Mutating a nanobody against a DUF2384 protein

The target is a DUF2384 domain-containing protein from Hymenobacter, possibly a single domain of it: MTPYAFVDVLGGPSVVGEPIASDLQLVDVIQRGLQRKALDHLARRSHLPLPVLAAAVDLSVRTLQRYTPAQRLRADATDRLVQLATLYAEGFDLFGEDKFRHWMESSIPALGGRKPVELINTTVGIRMLRDIIGRIEHGVFG

The starting nanobody, numbered sequentially along the chain: DVQLQASGGGSVQAGGSLRLSCVASQNIFNFLAMGWYRQVPGSQRERVALITETRIRYAGSVEGRFTISRDNAKNSIYLQMNNLKPEDSAVYYCRADLNGTYWGQGTQVTVSS

Here is the predicted structure of the unmutated complex.
Amino acid sequence: MTPYAFVDVLGGPSVVGEPIASDLQLVDVIQRGLQRKALDHLARRSHLPLPVLAAAVDLSVRTLQRYTPAQRLRADATDRLVQLATLYAEGFDLFGEDKFRHWMESSIPALGGRKPVELINTTVGIRMLRDIIGRIEHGVFG
Amino acid sequence: DVQLQASGGGSVQAGGSLRLSCVASQNIFNFLAMGWYRQVPGSQRERVALITETRIRYAGSVEGRFTISRDNAKNSIYLQMNNLKPEDSAVYYCRADLNGTYWGQGTQVTVSS
């Protein structure tokens, strides 16, 4: 997977705006805020319902629906959106889109029987899911 | 529960070939990933090969010599091992990832010089 592959999941460079070739540039993008339309691209790629996405970025559905496509999300919502898009980019790359979407809805014993989609409203949850994917990718016992 | 049954191990002279098979108890089309690992006594299991819908990966030490493949109709994966070397001697295990990680019983591969 290429660096910053989440950009593709969020609609590509034309949607993200600034080129991202370093983590410092990514910090600048997050602090400025991504446009609402980046979230719409993730919704389309992930098949996540709007209420789930709203919770993941810590916005109400009502608030999110009031945004125009060009209006920028606040920095903390952008940070969550980038983390979520990174998870999906990694899962899509390693497993394929359909299988990864299905896994996100599956009851997982290592998660106490919970589904991955139930954990994406916290950064700890997103990190846990990325760790599971990474252990499979790199062959670590888990 | 997923059960995996590995077979096809044996003894072979250096330069020879073996083909390992791993049969799953349910439809492998739905699995997230499958793979082959190996272990020598006193060491941790190391990954030999990984197969997913989008990716095939090999350990550097076996690349070009080993080939992993999948047959969904037979609920099986295989490891074709060519140009075997004594350092390939190990117990080989198959692994599957679905909603959790599952391991097969090992099959011994012994390569004599």

All structures and binding outcomes here are computed, and none has been checked by experiment.

1. Problem: The starting design is our reference. Its CDR1 residue F29 hydrogen-bonds through the backbone to target K99. What does F29Y do? Solution: Computed binding goes down. The backbone bond survives, and binder L98 and N99 add hydrogen bonds to target W103 and S107, so the contacts do not explain the decline.

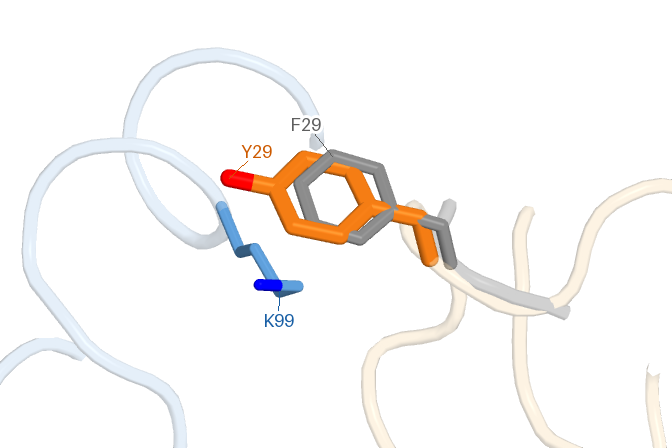
F29Y beside target K99, with the old side chain gray, the new one orange and target residues blue. The close-ups each come from a single predicted structure, whose polar contacts are dashed; the text follows the consensus of the predictions, so the two can differ.

2. Problem: Binder L32 in CDR1 rests against target F95 and W103, while T54 in CDR2 hydrogen-bonds to the backbone of target D93 and L94. With position 29 changing too, how does F29H/L32R/T54R fare? Solution: The modelled interaction gets weaker. R54 forms a salt bridge with target D93, but binder R55 loses its bridge to target E137. R32 puts a charge beside the two aromatic rings, a possible cost that this mutant cannot isolate.

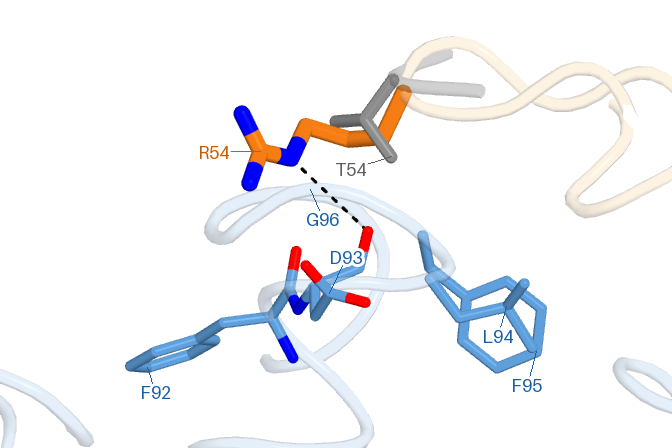
T54R with target F92, D93, L94, F95 and G96.

3. Problem: L50 in CDR2 only grazes target I136 and E137. Does L50I matter? Solution: It does, as computed binding drops. I50 grazes the same pair, but binder T52 loses its packing against target L94. Branching closer to the backbone may disturb the neighbouring residues.

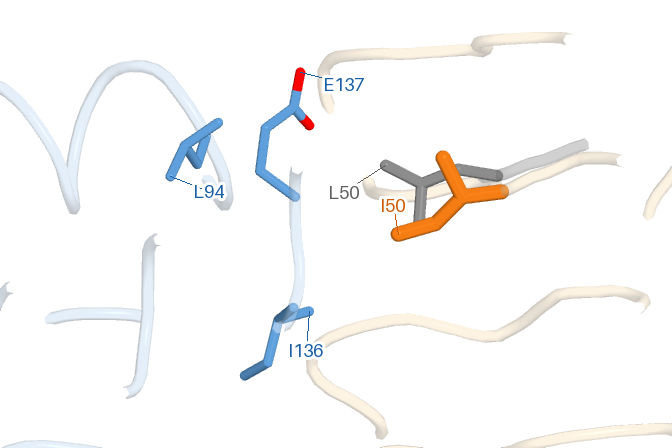
L50I near target L94, I136 and E137.

4. Problem: D97 in CDR3 lies against target I136. What follows from removing its charge with D97N? Solution: The result is a weaker modelled interaction. N97 still meets I136, while binder T52 again loses its packing against target L94. The charge may be useful, though these contacts do not show why.

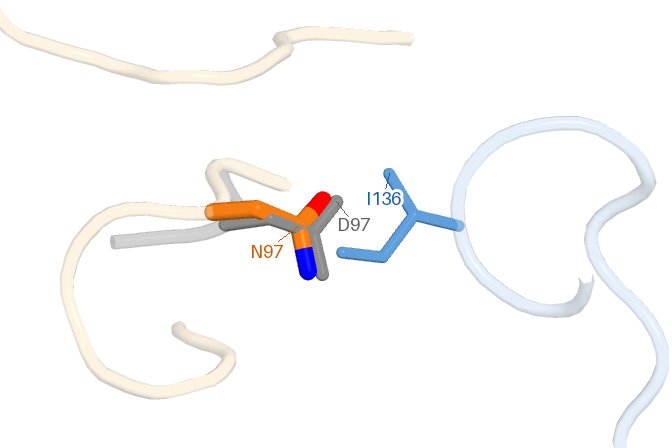
D97N beside target I136.

5. Problem: Binder T52 hydrogen-bonds to the backbone of target L94 and touches L94 and F95. F29 bonds to target K99, and L32 meets target F95 and W103. What about F29L/L32Y/T52V? Solution: Computed binding falls sharply. Y32 adds contact with K99, but V52, lacking a hydroxyl, loses the hydrogen bond as well as the F95 contact. Binder Y37 and R45 also lose contact with target G139 and F141, respectively. The missing hydroxyl is one plausible cause among several.

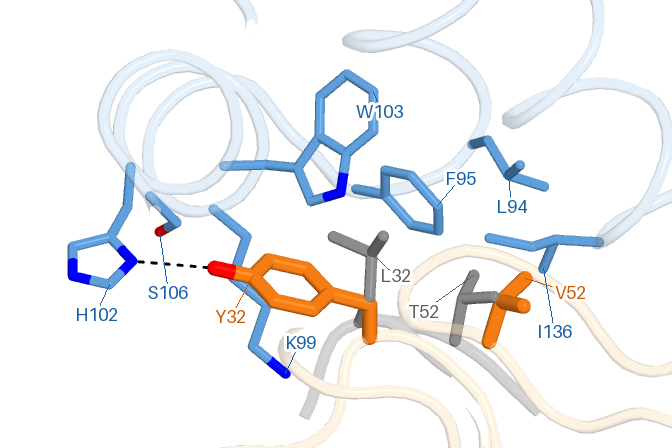
L32Y and T52V amid target L94, F95, K99, H102 and W103.

6. Problem: Binder T54 hydrogen-bonds to the backbone of target D93 and L94. What happens with T54V, which trades hydroxyl for methyl? Solution: Computed binding goes up, and this mutant becomes the reference. V54 settles against target F95 and G96, while binder R55 picks up a hydrogen bond to the D93 backbone and gives up its salt bridge with target E137. Nonpolar packing probably repays the lost bonds, with R55 partly replacing them.

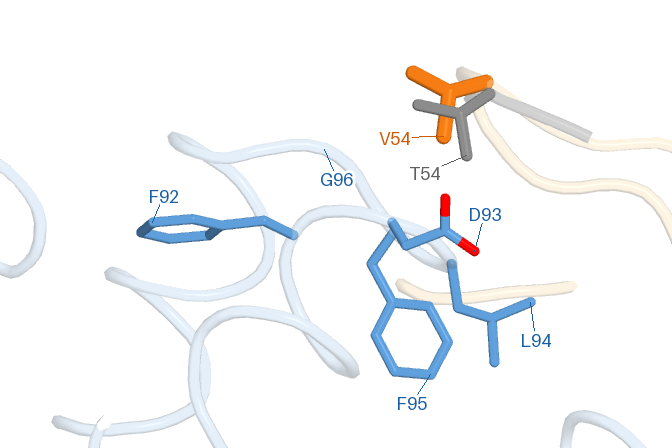
T54V with target D93, L94, F95 and G96.

7. Problem: In this reference, binder L32 touches target F95, K99 and W103, V54 touches target F95 and G96, and R57 in CDR2 forms a salt bridge with target E137. How does L32F/V54I/R57Y compare? Solution: The modelled interaction gets much weaker. F32 reaches target H102, and I54 and Y57 both reach target L94, but the salt bridge is gone. Binder T52 and R55 lose packing contacts too, suggesting that the added bulk may crowd them out.

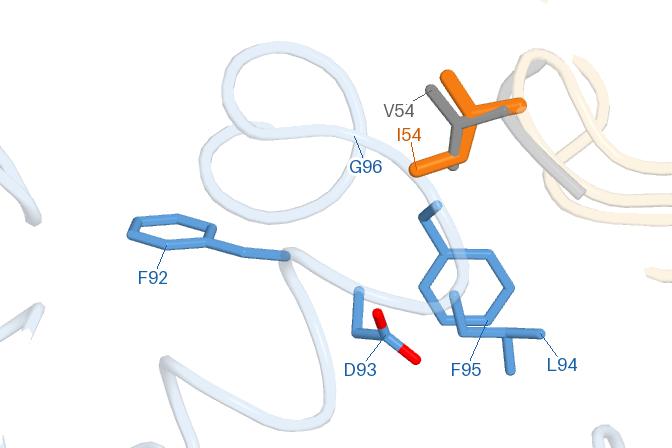
V54I next to target L94, F95 and G96.

8. Problem: Binder L50 now sits against target I136. What is the effect of shortening it with L50V? Solution: Computed binding goes down steeply. V50 has no stable contact with the target, and binder R47 and R55 lose hydrogen bonds to the backbone of target I136 and D93, respectively. Taken with L50I, this suggests that leucine's reach and shape support the surrounding interface.

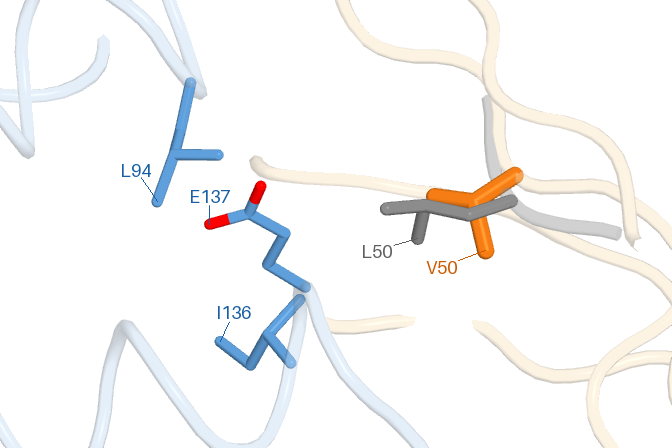
L50V near target L94, I136 and E137.

9. Problem: Binder R57 pairs with target E137. How does R57K change things? Solution: Computed binding stays about level, so the reference keeps arginine. K57 makes the same salt bridge, and either positive side chain seems able to serve.

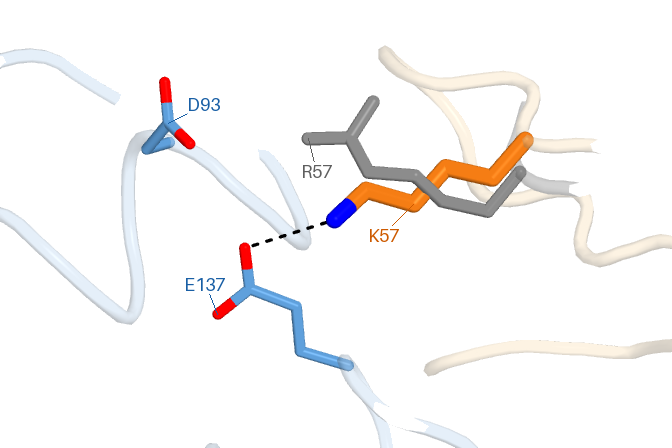
R57K with target D93 and E137.

10. Problem: Binder L32 contacts target F95, K99 and W103. What does its isomer do, in L32I? Solution: The modelled interaction is essentially unchanged, and leucine stays. I32 loses K99 but keeps both aromatic partners, which are probably the contacts that count.

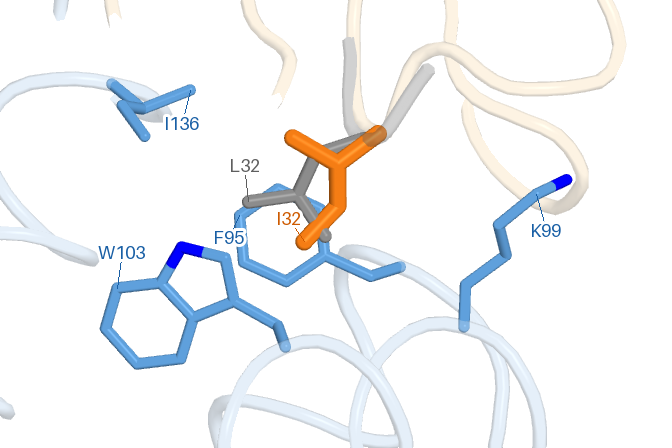
L32I among target F95, K99, W103 and I136.

11. Problem: Binder L32 lies against target F95, K99 and W103, T52 bonds to the target L94 backbone, and R57 pairs with target E137. Where does L32F/T52V/R57N lead? Solution: Computed binding drops a long way. The predicted placement is too uncertain for new contacts to be read. Removing a hydroxyl and a charge while adding bulk could all contribute.

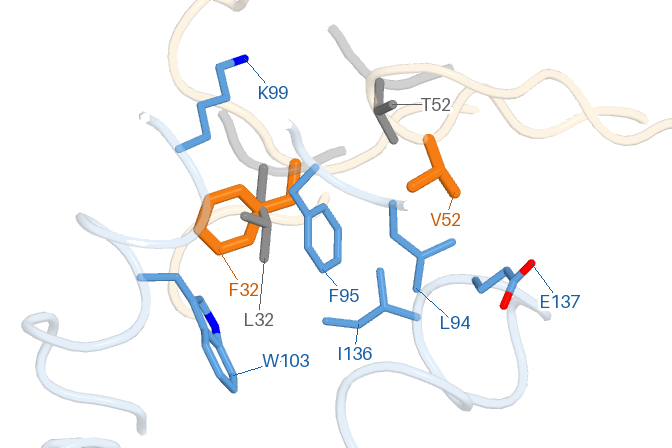
L32F and T52V with target L94, F95, K99 and W103.

12. Problem: Binder F31 in CDR1 brushes target K99, and L32 meets target F95, K99 and W103. R55 touches target L94 and holds target D93 by a salt bridge and a hydrogen bond. What do you expect of F31G/L32D/R55K? Solution: A far weaker modelled interaction results. K55 bridges to both D93 and target E137 but loses the hydrogen bond. G31 makes only slight contact, D32 keeps only K99, and binder F29 loses its backbone bond. A carboxylate probably suits the aromatic patch poorly, though the other mutations may share the cost.

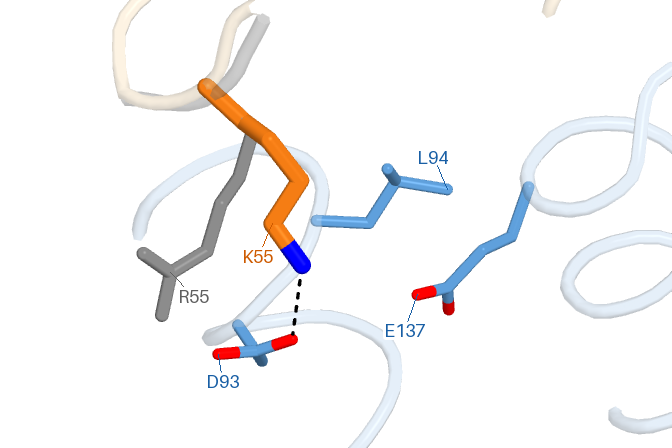
R55K with target D93, L94 and E137.

13. Problem: In CDR3, L98 skims target W103, N99 touches target P109, and G100 has no lasting contact. What comes of L98D/N99V/G100D? Solution: The modelled interaction gets stronger, making this the new reference. D98 hydrogen-bonds to target W103, and V99 nestles among target I108, A110, L111 and I132. Both bond through the backbone to target R135, which D100 only brushes. Binder F29 and F31 also gain contacts with target K99. Filling a hydrophobic pocket while making polar bonds beside it plausibly helps, but no mutation can be credited alone.

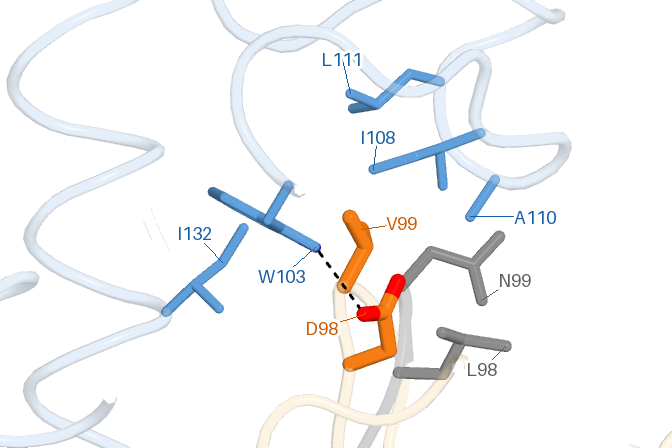
N99V and L98D with target W103, I108, A110, L111 and I132, the old binder laid onto the new pose.

14. Problem: Binder F29 now lies against target K99 and H102, and L32 against target F95, W103 and I136. D97 touches I136 and forms a salt bridge with target R135. How does F29R/L32Y/D97S do? Solution: Computed binding goes down markedly, and the binder shifts position. Y32 hydrogen-bonds to H102 but loses I136, R29 keeps only the backbone bond to K99, and S97 cannot keep the salt bridge. Lost packing and lost charge pairing may both matter.

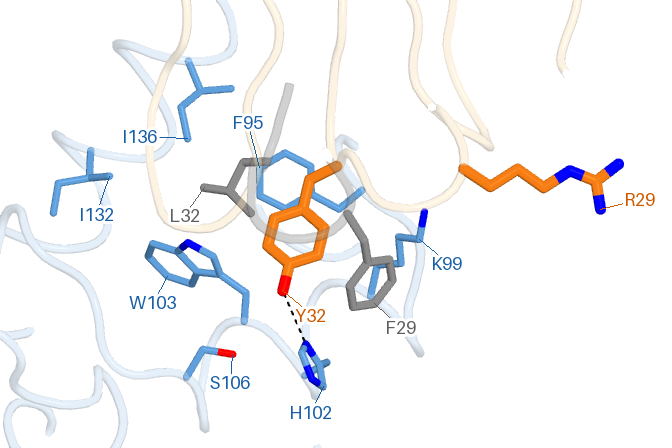
L32Y and F29R amid target F95, K99, H102, W103 and I136.

15. Problem: Binder F29 and L32 have those same contacts, and L50 lightly touches target L94 and I136. What happens when all three stay hydrophobic, in F29I/L32V/L50I? Solution: The modelled interaction weakens greatly. I50 sits against I136, but I29 keeps only its backbone bond and V32 reaches only target F95. Binder F31 and R47 each lose a hydrogen bond. The smaller CDR1 side chains probably underfill their sites, and L50I was already unfavorable alone in an earlier reference.

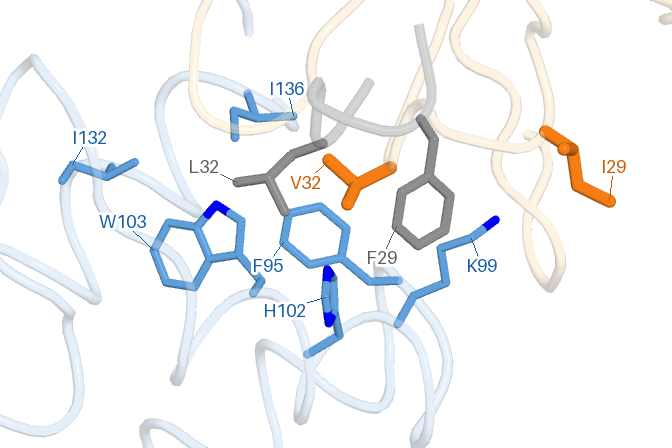
L32V and F29I amid target F95, K99, H102, W103 and I136.

The best design is mutant 13, which carries T54V/L98D/N99V/G100D. Its computed binding is far above that of the start, and its interface is predicted with confidence.

Its sequence is: DVQLQASGGGSVQAGGSLRLSCVASQNIFNFLAMGWYRQVPGSQRERVALITEVRIRYAGSVEGRFTISRDNAKNSIYLQMNNLKPEDSAVYYCRADDVDTYWGQGTQVTVSS

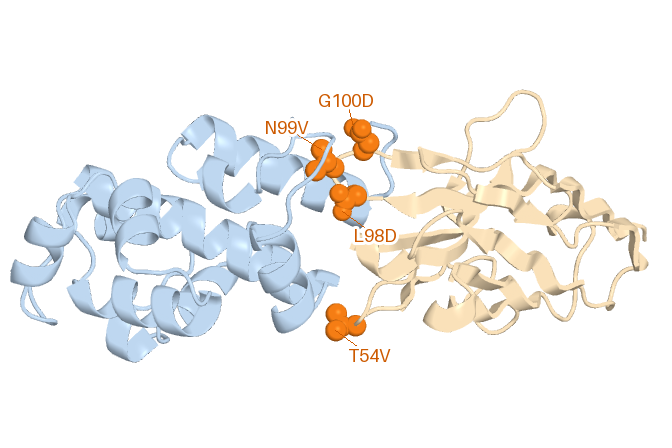
The final complex, with the target pale blue, the binder pale orange and the side chains that differ from the start as orange spheres.

What does this target want from a binder? The predictions favor hydrophobic side chains of well-matched size: leucine at binder position 32 against target F95, W103 and I136, with isoleucine tolerated in an earlier reference, along with phenylalanine at 29, leucine at 50 and valine at 54. In CDR3 they favor D98, V99 and D100 as a set, with the valine in the pocket around target L111 and D98 bonded to target W103.

Around that packing, the favored design pairs binder R55 with target D93, arginine at 57 (lysine did about as well) with target E137, and binder D97 with target R135. Binder T52 and R47 hydrogen-bond to the target backbone. Framework residues Y37, R45 and the binder's own W103 cover target F141, though none was varied.

The predictions argue against tyrosine at 29, isoleucine or valine at 50, and asparagine at 97. Charged, aromatic or smaller residues at 32, valine at 52 and neutral residues at 57 also look risky, but these were tried only alongside other mutations.